# Fitting a minibinder to an Actinoplanes secreted protein

The surface this binder covers is mostly helical: a hydrophobic patch of leucine, valine and isoleucine, bordered by polar and positively charged side chains. It belongs to a secreted protein/lipoprotein from Actinoplanes, and the 66-residue minibinder meets it mainly with its second and third helices. All structures and binding effects here are computed, and none has been measured.

Target sequence: MNGMRAVDALRPATVAAAVILTAAACTKAPATPPPAPPSPSSAAPSTDPAAAVATTEILDRYRSFRQAYDAAGLTADYKSKDVTRYLVDPAKQEVVRFLLNTHIHGAVYKGEAQSTLTLAKLDLKAKTATVSECYDATNYRLVFTKTSSPVPVPSGPRRAIIETQAKDFGGNKGWLFTKSETFRDRSC

Starting binder: MTFEEMKKELFEKMGDLPDYFKEVFKEVFEEAYEKMSDEEFEKYYKELKEDIDDIEELYKELKKDD

Predicted structure:
Amino acid sequence: MNGMRAVDALRPATVAAAVILTAAACTKAPATPPPAPPSPSSAAPSTDPAAAVATTEILDRYRSFRQAYDAAGLTADYKSKDVTRYLVDPAKQEVVRFLLNTHIHGAVYKGEAQSTLTLAKLDLKAKTATVSECYDATNYRLVFTKTSSPVPVPSGPRRAIIETQAKDFGGNKGWLFTKSETFRDRSC
Amino acid sequence: MTFEEMKKELFEKMGDLPDYFKEVFKEVFEEAYEKMSDEEFEKYYKELKEDIDDIEELYKELKKDD
């Protein structure tokens, strides 16, 4: 019985790409934050019934996705249909690739992450939205399946802002998530 | 089977998969060959080919839903 002996031979550098939490970096830095055009909290889409319905659908679907994705990480199940249920490419390919990469390196996650969601942007005419997630992976960490030893990962904050784009595809599809970007340099 | 023959078999088996899947398989194949015993590598390579089959089937099903 040679369980996951391959784990020792395979370096975690690619599994450390588990840092799906690493953003494709958007960098540049103006000195002062301008005053936002009305604070996001003062934009009140909640008075529009259509906006309220869309917000509920988007956030409920994102929670379902996050729950399925983090659960799939516990077994590195890249075949889980629950993970991709509300995704389209490129987001769909990215999560499958991530779980596959975890699996072939003989690693799984242990523990549980915490997630706090905000609908940062909703445009019903354009049928687009942005979910802002504060994702805290402090207690959701990679281990080698064979030894249960921690996988070495780049040091850095275990909290990140993840912004996920959504589109309303209409019909029986509804709102689906299209792509995500991770920002480790924003506080949450 | 030589390393080069296995590498060629692996590349042909990946077929039309997107490059970002191919890159994952290529990297681990080479690392595993360098680090594993012959027995461990043969078992790992067989499992890796099964994962390629599974990804191809999964991706075909996912494309159908689009």
């Amino acid at each position: 019985m040679n369980g996951m002996r391959a784990v020792d031979a395979l370096r975690p550098a690619t599994v450390a790409a588990a840092v799906i939490l690493t953003a494709a970096a958007c960098t540049k830095a103006p000195a002062t934050p301008p005053p936002a055009p009305p604070s996001p909290s003062s934009a009140a889409p909640s008075t529009d019934p259509a906006a309220a319905v869309a917000t509920t659908e988007i956030l409920d679907r994102y929670r379902s996705f996050r729950q399925a994705y983090d659960a799939a990480g516990l077994t590195a199940d890249y075949k889980s249909k629950d993970v991709t249920r509300y995704l389209v490419d490129p987001a769909k390919q990215e999560v499958v690739r991530f779980l596959l990469n975890t699996h072939i390196h003989g690693a799984v996650y242990k523990g549980e992450a915490q997630s706090t969601l905000t609908l940062a942007k909703l445009d019903l005419k354009a049928k687009t939205a942005t979910v802002s997630e504060c994702y805290d992976a402090t207690n959701y960490r990679l281990v080698f399946t064979k030894t249960s030893s921690p996988v070495p990962v780049p040091s850095g904050p275990r909290r990140a802002i993840i912004e996920t784009q959504a589109k309303d595809f209409g019909g029986n599809k509804g709102w689906l998530f299209t792509k995500s970007e991770t920002f480790r340099d924003r506080s949450c | 089977m030589t390393f080069e023959e296995m590498k060629k078999e692996l590349f042909e088996k990946m077929g039309d998969l997107p490059d970002y899947f191919k890159e994952v398989f290529k990297e681990v194949f080479e690392e595993a060959y360098e680090k594993m015993s012959d027995e461990e590598f043969e078992k790992y390579y067989k499992e890796l080919k099964e994962d390629i089959d599974d990804i191809e089937e999964l991706y075909k099903e996912l494309k159908k839903d689009d």

Each variant carries substitutions in the binder and is compared with the parent sequence, the best design up to that point.

## The polar rim and helix 3

Problem: What happens with glutamate in place of both Lys43 and Asp65?

Solution: Predicted affinity increases, and both substitutions are kept. Position 43 has no steady contact before or after, while position 65 goes from grazing target Lys173 to grazing Lys81 and Lys92. Binder Glu23 gains a salt bridge to target Arg97. Extra negative charge may suit this basic surface, though neither substitution can be credited alone.

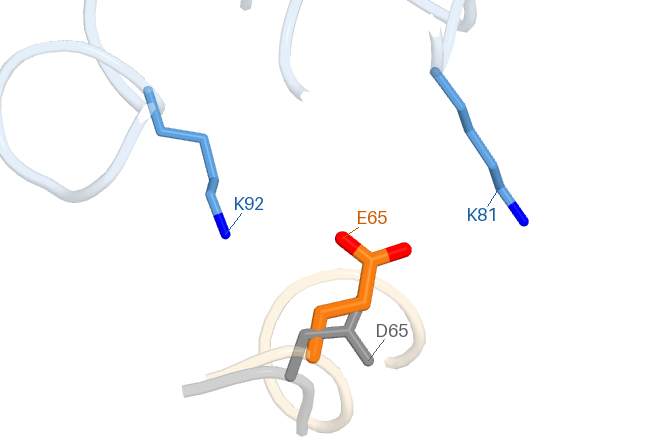
Glutamate (orange) in place of Asp65 (gray), with target Lys81 and Lys92 (blue). Dashes in these pictures mark polar contacts in a single prediction; the text goes by what most predictions agree on, which may be fewer bonds.

Problem: How does the binder fare with tryptophan in place of Glu23 and isoleucine in place of Tyr44?

Solution: By the model it is less likely to bind, so the parent sequence stays. Trp23 gives up the salt bridge to target Arg97. Ile44 rests against target Ala6 and Val7 but lacks tyrosine's hydrogen bond to the Ile104 backbone. Either substitution could be responsible.

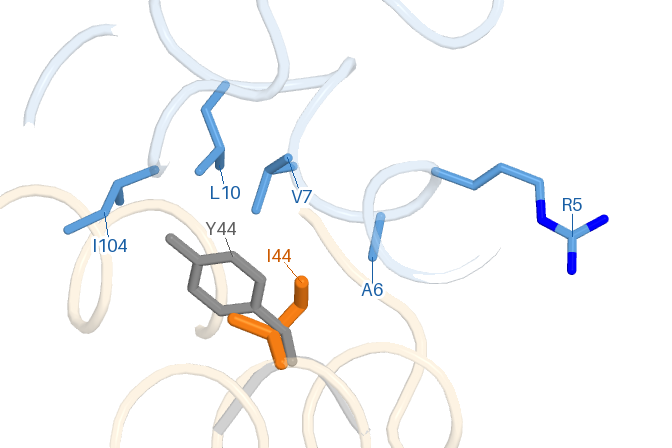
Isoleucine in place of Tyr44, with target Ala6, Val7 and Ile104.

Problem: What does isoleucine in place of Tyr20 do?

Solution: It raises predicted affinity and joins the parent sequence. Tyrosine hydrogen-bonds to target Gln93, whereas isoleucine nestles against Gln93, Glu94 and Arg97. A compact hydrophobic group may fit the carbon stems of these side chains better, enough to offset the lost hydrogen bonding and the loss of binder Glu23's salt bridge.

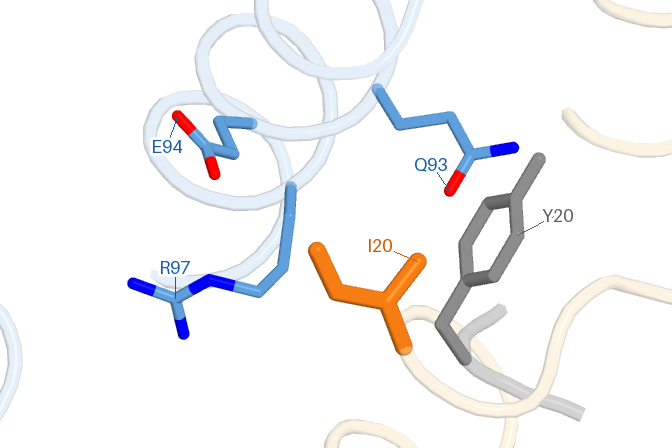
Isoleucine in place of Tyr20, with target Gln93, Glu94 and Arg97.

## Around the hydrophobic patch

Problem: What follows from tryptophan in place of Tyr44 and phenylalanine in place of Glu50?

Solution: Predicted affinity is about the same, and neither is kept. Trp44 only brushes target Ile104, losing the backbone hydrogen bond, and position 50 still has no steady contact. The binder shifts, and new packing against target Val96 and Leu100 may compensate.

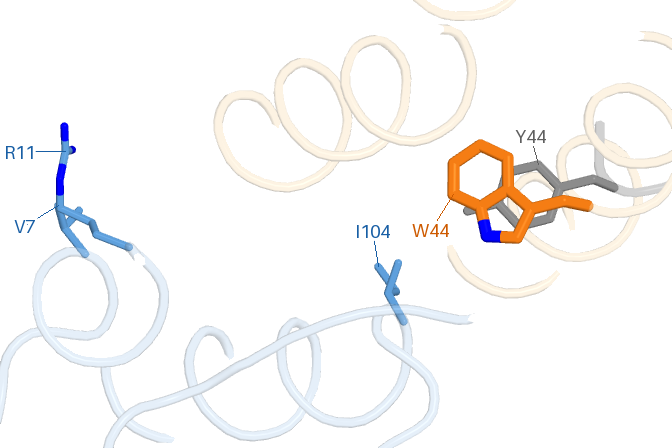
Tryptophan in place of Tyr44, with target Val7, Arg11 and Ile104.

Problem: What about alanine in place of Val28 with methionine in place of Ile55?

Solution: This variant is more likely to bind, by the model, and becomes the parent sequence. Ala28 still touches target Ile104, while Met55 keeps target Tyr78 and also reaches Val96. The binder repositions, perhaps because a shorter side chain on one helix and a longer one on the other seat it better. Their separate contributions are unknown.

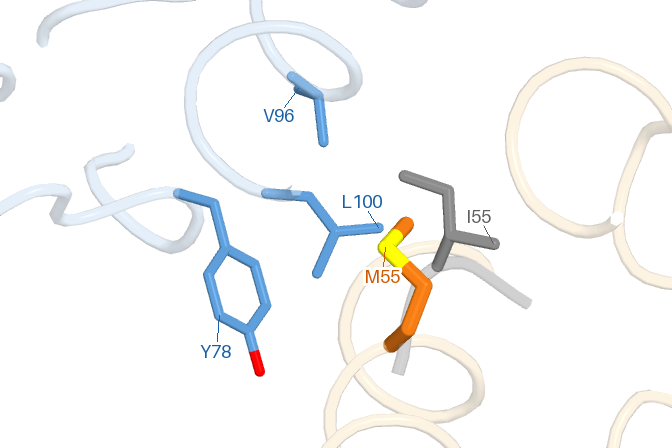
Methionine in place of Ile55, with target Tyr78, Val96 and Leu100.

Problem: On this parent sequence, what does tryptophan in place of Tyr44 do alone?

Solution: Predicted affinity holds level, and tyrosine stays. The hydrogen bond to target Ile104 again gives way to a glancing touch. Binder Phe25 picks up contact with that isoleucine as Val24 and Ala28 lose it. The hydrogen bond appears dispensable, at least with an aromatic replacement.

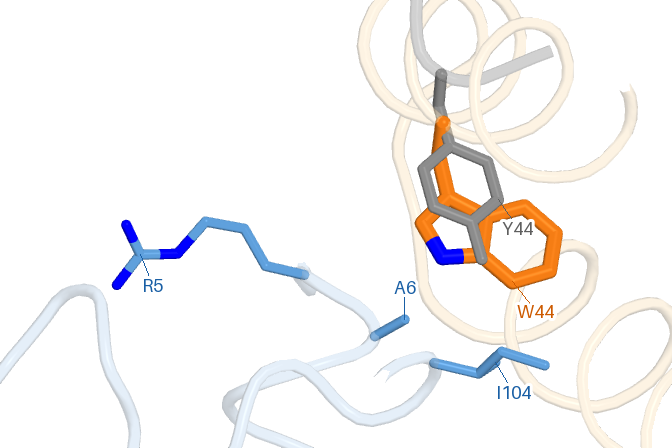
Tryptophan in place of Tyr44, with target Arg5, Ala6 and Ile104.

Problem: And if asparagine in place of Pro18 accompanies tryptophan in place of Tyr44?

Solution: The model sees little difference, so neither is adopted. Asn18 hydrogen-bonds to target Gln93 where proline leans against it, possibly an even trade. Trp44 once more merely skims target Ile104.

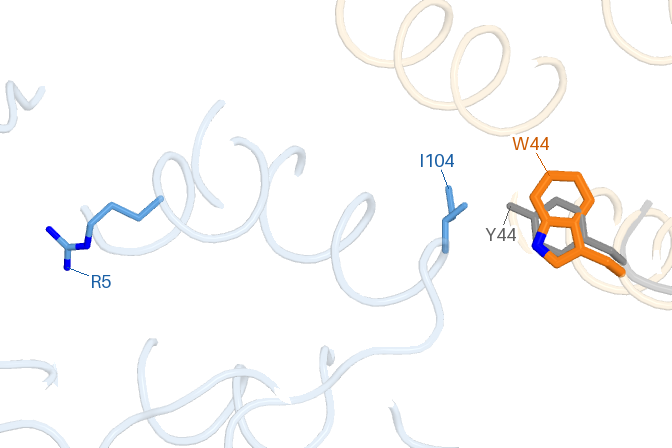
Tryptophan in place of Tyr44, with target Arg5 and Ile104.

## Along helix 2 and across to the tail

Problem: What comes of reversing a charge, with lysine in place of Glu31?

Solution: Predicted affinity hardly moves, and glutamate remains. Glu31 lies against target Arg5 and hydrogen-bonds to His105, while lysine finds no steady partner. Those contacts seem to contribute little.

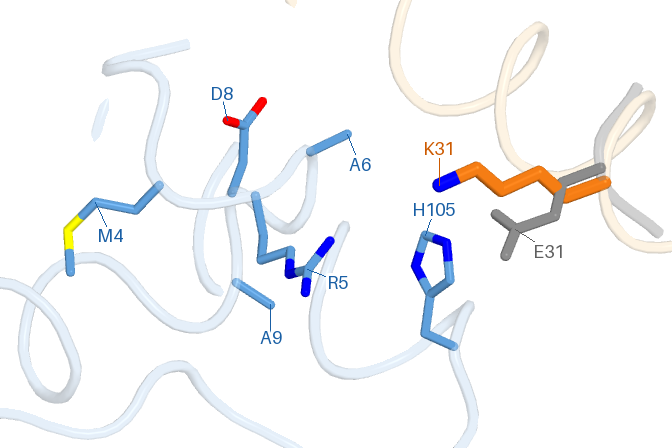
Lysine in place of Glu31, with target Arg5 and His105.

Problem: What is the effect of isoleucine in place of Phe25 and alanine in place of Asp66?

Solution: The variant is about as likely to bind, by the model, and is set aside. Ile25 preserves the contact with target Leu100. Ala66 loses a salt bridge to target Lys92 and a backbone hydrogen bond to Lys173, but also removes a negative charge near target Asp89, so the effects may cancel.

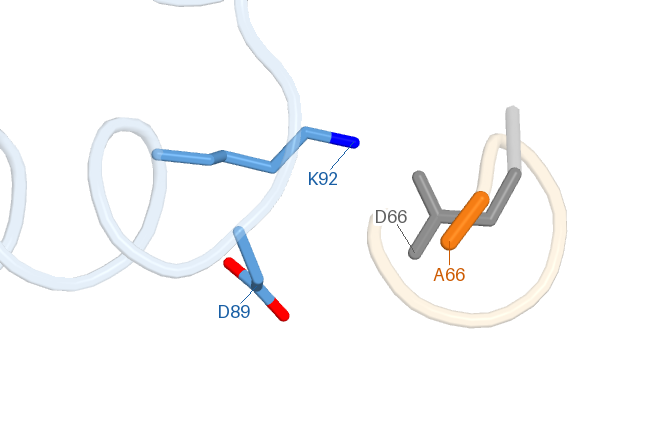
Alanine in place of Asp66, with target Asp89 and Lys92.

Problem: How does the interface respond to phenylalanine in place of Val24?

Solution: Predicted affinity decreases, and valine stays. Both side chains touch target Arg97, Leu100, Asn101 and Ile104. With the ring present, however, binder Ile20 loses target Glu94 and binder Ala28 loses target Ile104. The added bulk may prop the neighboring residues away from the surface.

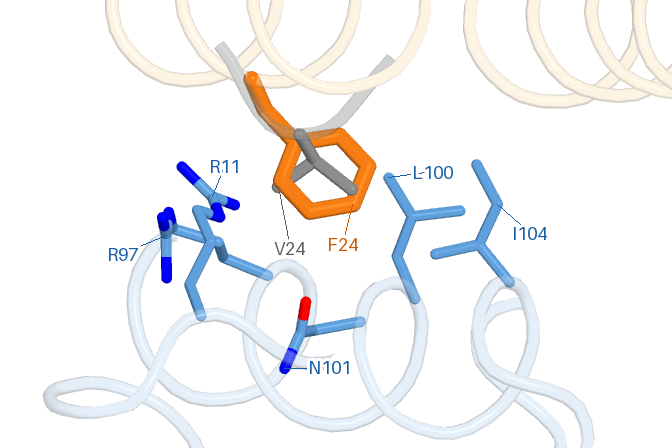
Phenylalanine in place of Val24, with target Arg97, Leu100, Asn101 and Ile104.

## The target's histidines

Problem: What happens with aspartate in place of Glu31 and phenylalanine in place of Asp51?

Solution: The model rates binding as less likely, and both are dropped. Asp31 trades the hydrogen bond to target His105 for a salt bridge to Arg11. Phe51 presses against target His103 and Ile104 but cannot make aspartate's hydrogen bonds to Tyr78 and His103. Since position 31 tolerates even lysine, Phe51 is the likelier cause, though it is not tested alone.

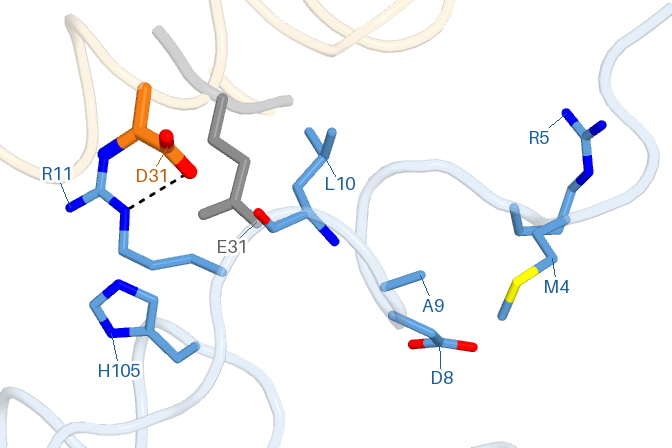
Aspartate in place of Glu31, with target Arg5, Arg11 and His105.

Problem: What about leucine in place of Glu31 and asparagine in place of Asp51?

Solution: Predicted affinity is essentially unchanged, and the parent sequence stands. Leu31 has no steady contact, while Asn51 keeps the hydrogen bonds to target Tyr78 and His103 and also touches Ile104. This suggests that hydrogen bonding matters more than charge at position 51.

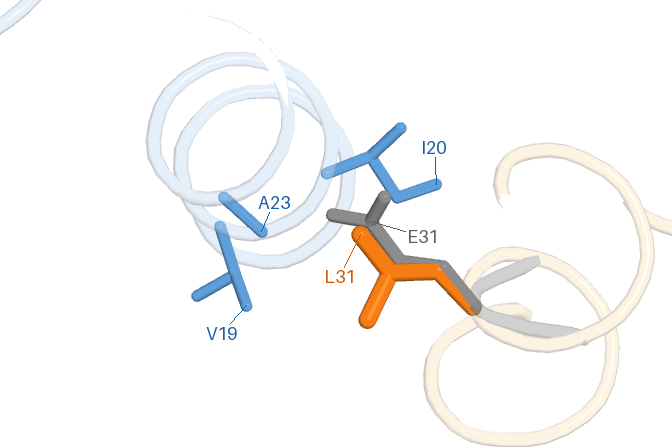
Leucine in place of Glu31, with target Val19, Ile20 and Ala23, and the old binder overlaid on the new pose.

## Helix 2 and the target's N-terminal segment

Problem: What does histidine in place of Lys35 change?

Solution: Predicted affinity stays much the same, and lysine is retained. The contact moves from target Met4 to Ala9, apparently exchanging one peripheral touch for another.

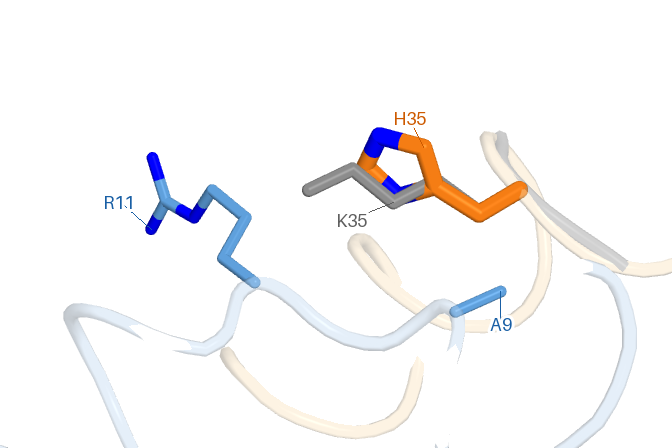
Histidine in place of Lys35, with target Ala9 and Arg11, and the old binder overlaid on the new pose.

Problem: How do glutamine in place of Val24 and serine in place of Met36 fare?

Solution: They lower predicted affinity and are not kept. Gln24 hydrogen-bonds to the backbone of target Arg97 and still meets Leu100 and Asn101, but loses Ile104. Ser36 gives up target Met1. Other variants shed that Met1 contact without penalty, so a polar group on the hydrophobic patch is the more plausible cause.

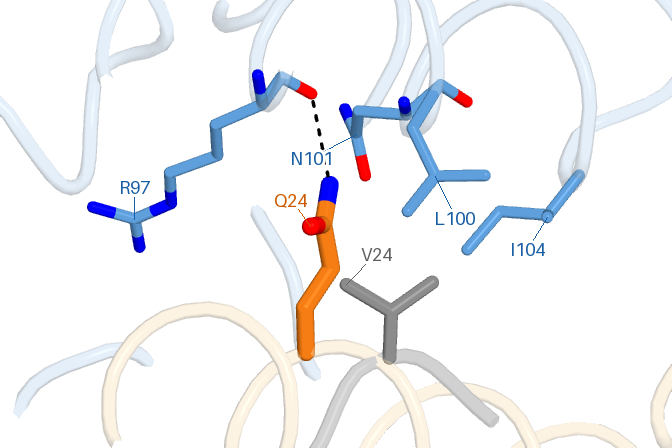
Glutamine in place of Val24, with target Arg97, Leu100, Asn101 and Ile104.

Problem: What results from valine in place of Lys35?

Solution: By the model, binding is about equally likely, and the parent sequence is retained. Valine touches target Leu10 instead of Met4, another sign that position 35 is permissive.

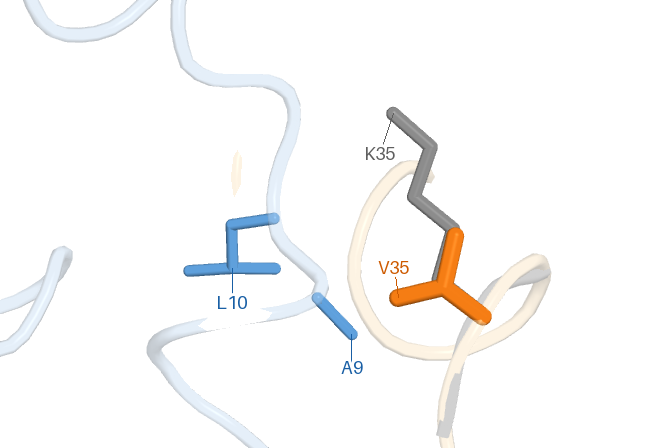
Valine in place of Lys35, with target Ala9 and Leu10, and the old binder overlaid on the new pose.

## The whole interface

The best design carries Ile20, Ala28, Glu43, Met55 and Glu65. By the model, it is far more likely to bind than the starting binder, and its interface is predicted with confidence.

Final binder: MTFEEMKKELFEKMGDLPDIFKEVFKEAFEEAYEKMSDEEFEEYYKELKEDIDDMEELYKELKKED

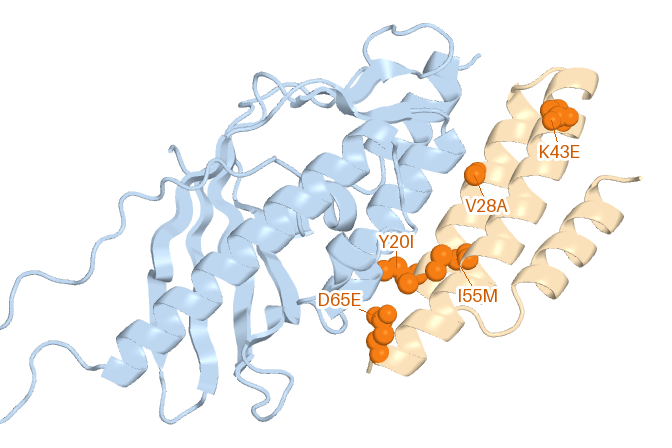
The final complex, with the target in pale blue, the binder in pale orange and side chains that differ from the start as orange spheres.

The predictions favor a hydrophobic face, built from binder positions 20, 21, 24, 25 and 28, along the target helix from Gln93 to Ile104. Compact side chains suit much of it: isoleucine at 20, valine at 24, and alanine at 28 when paired with methionine at 55, which spans target Tyr78 and Val96.

Around that core, they favor a small hydrogen-bonding residue at 51, aspartate or asparagine, for target Tyr78 and His103. Acidic residues at 54, 61 and 65 complement target Lys79 and Lys81, while positions 31 and 35 allow more freedom. The predictions argue against bulk at 24 and, on the weaker evidence of paired substitutions, against a polar residue at 24, phenylalanine at 51, or tryptophan at 23 combined with isoleucine at 44.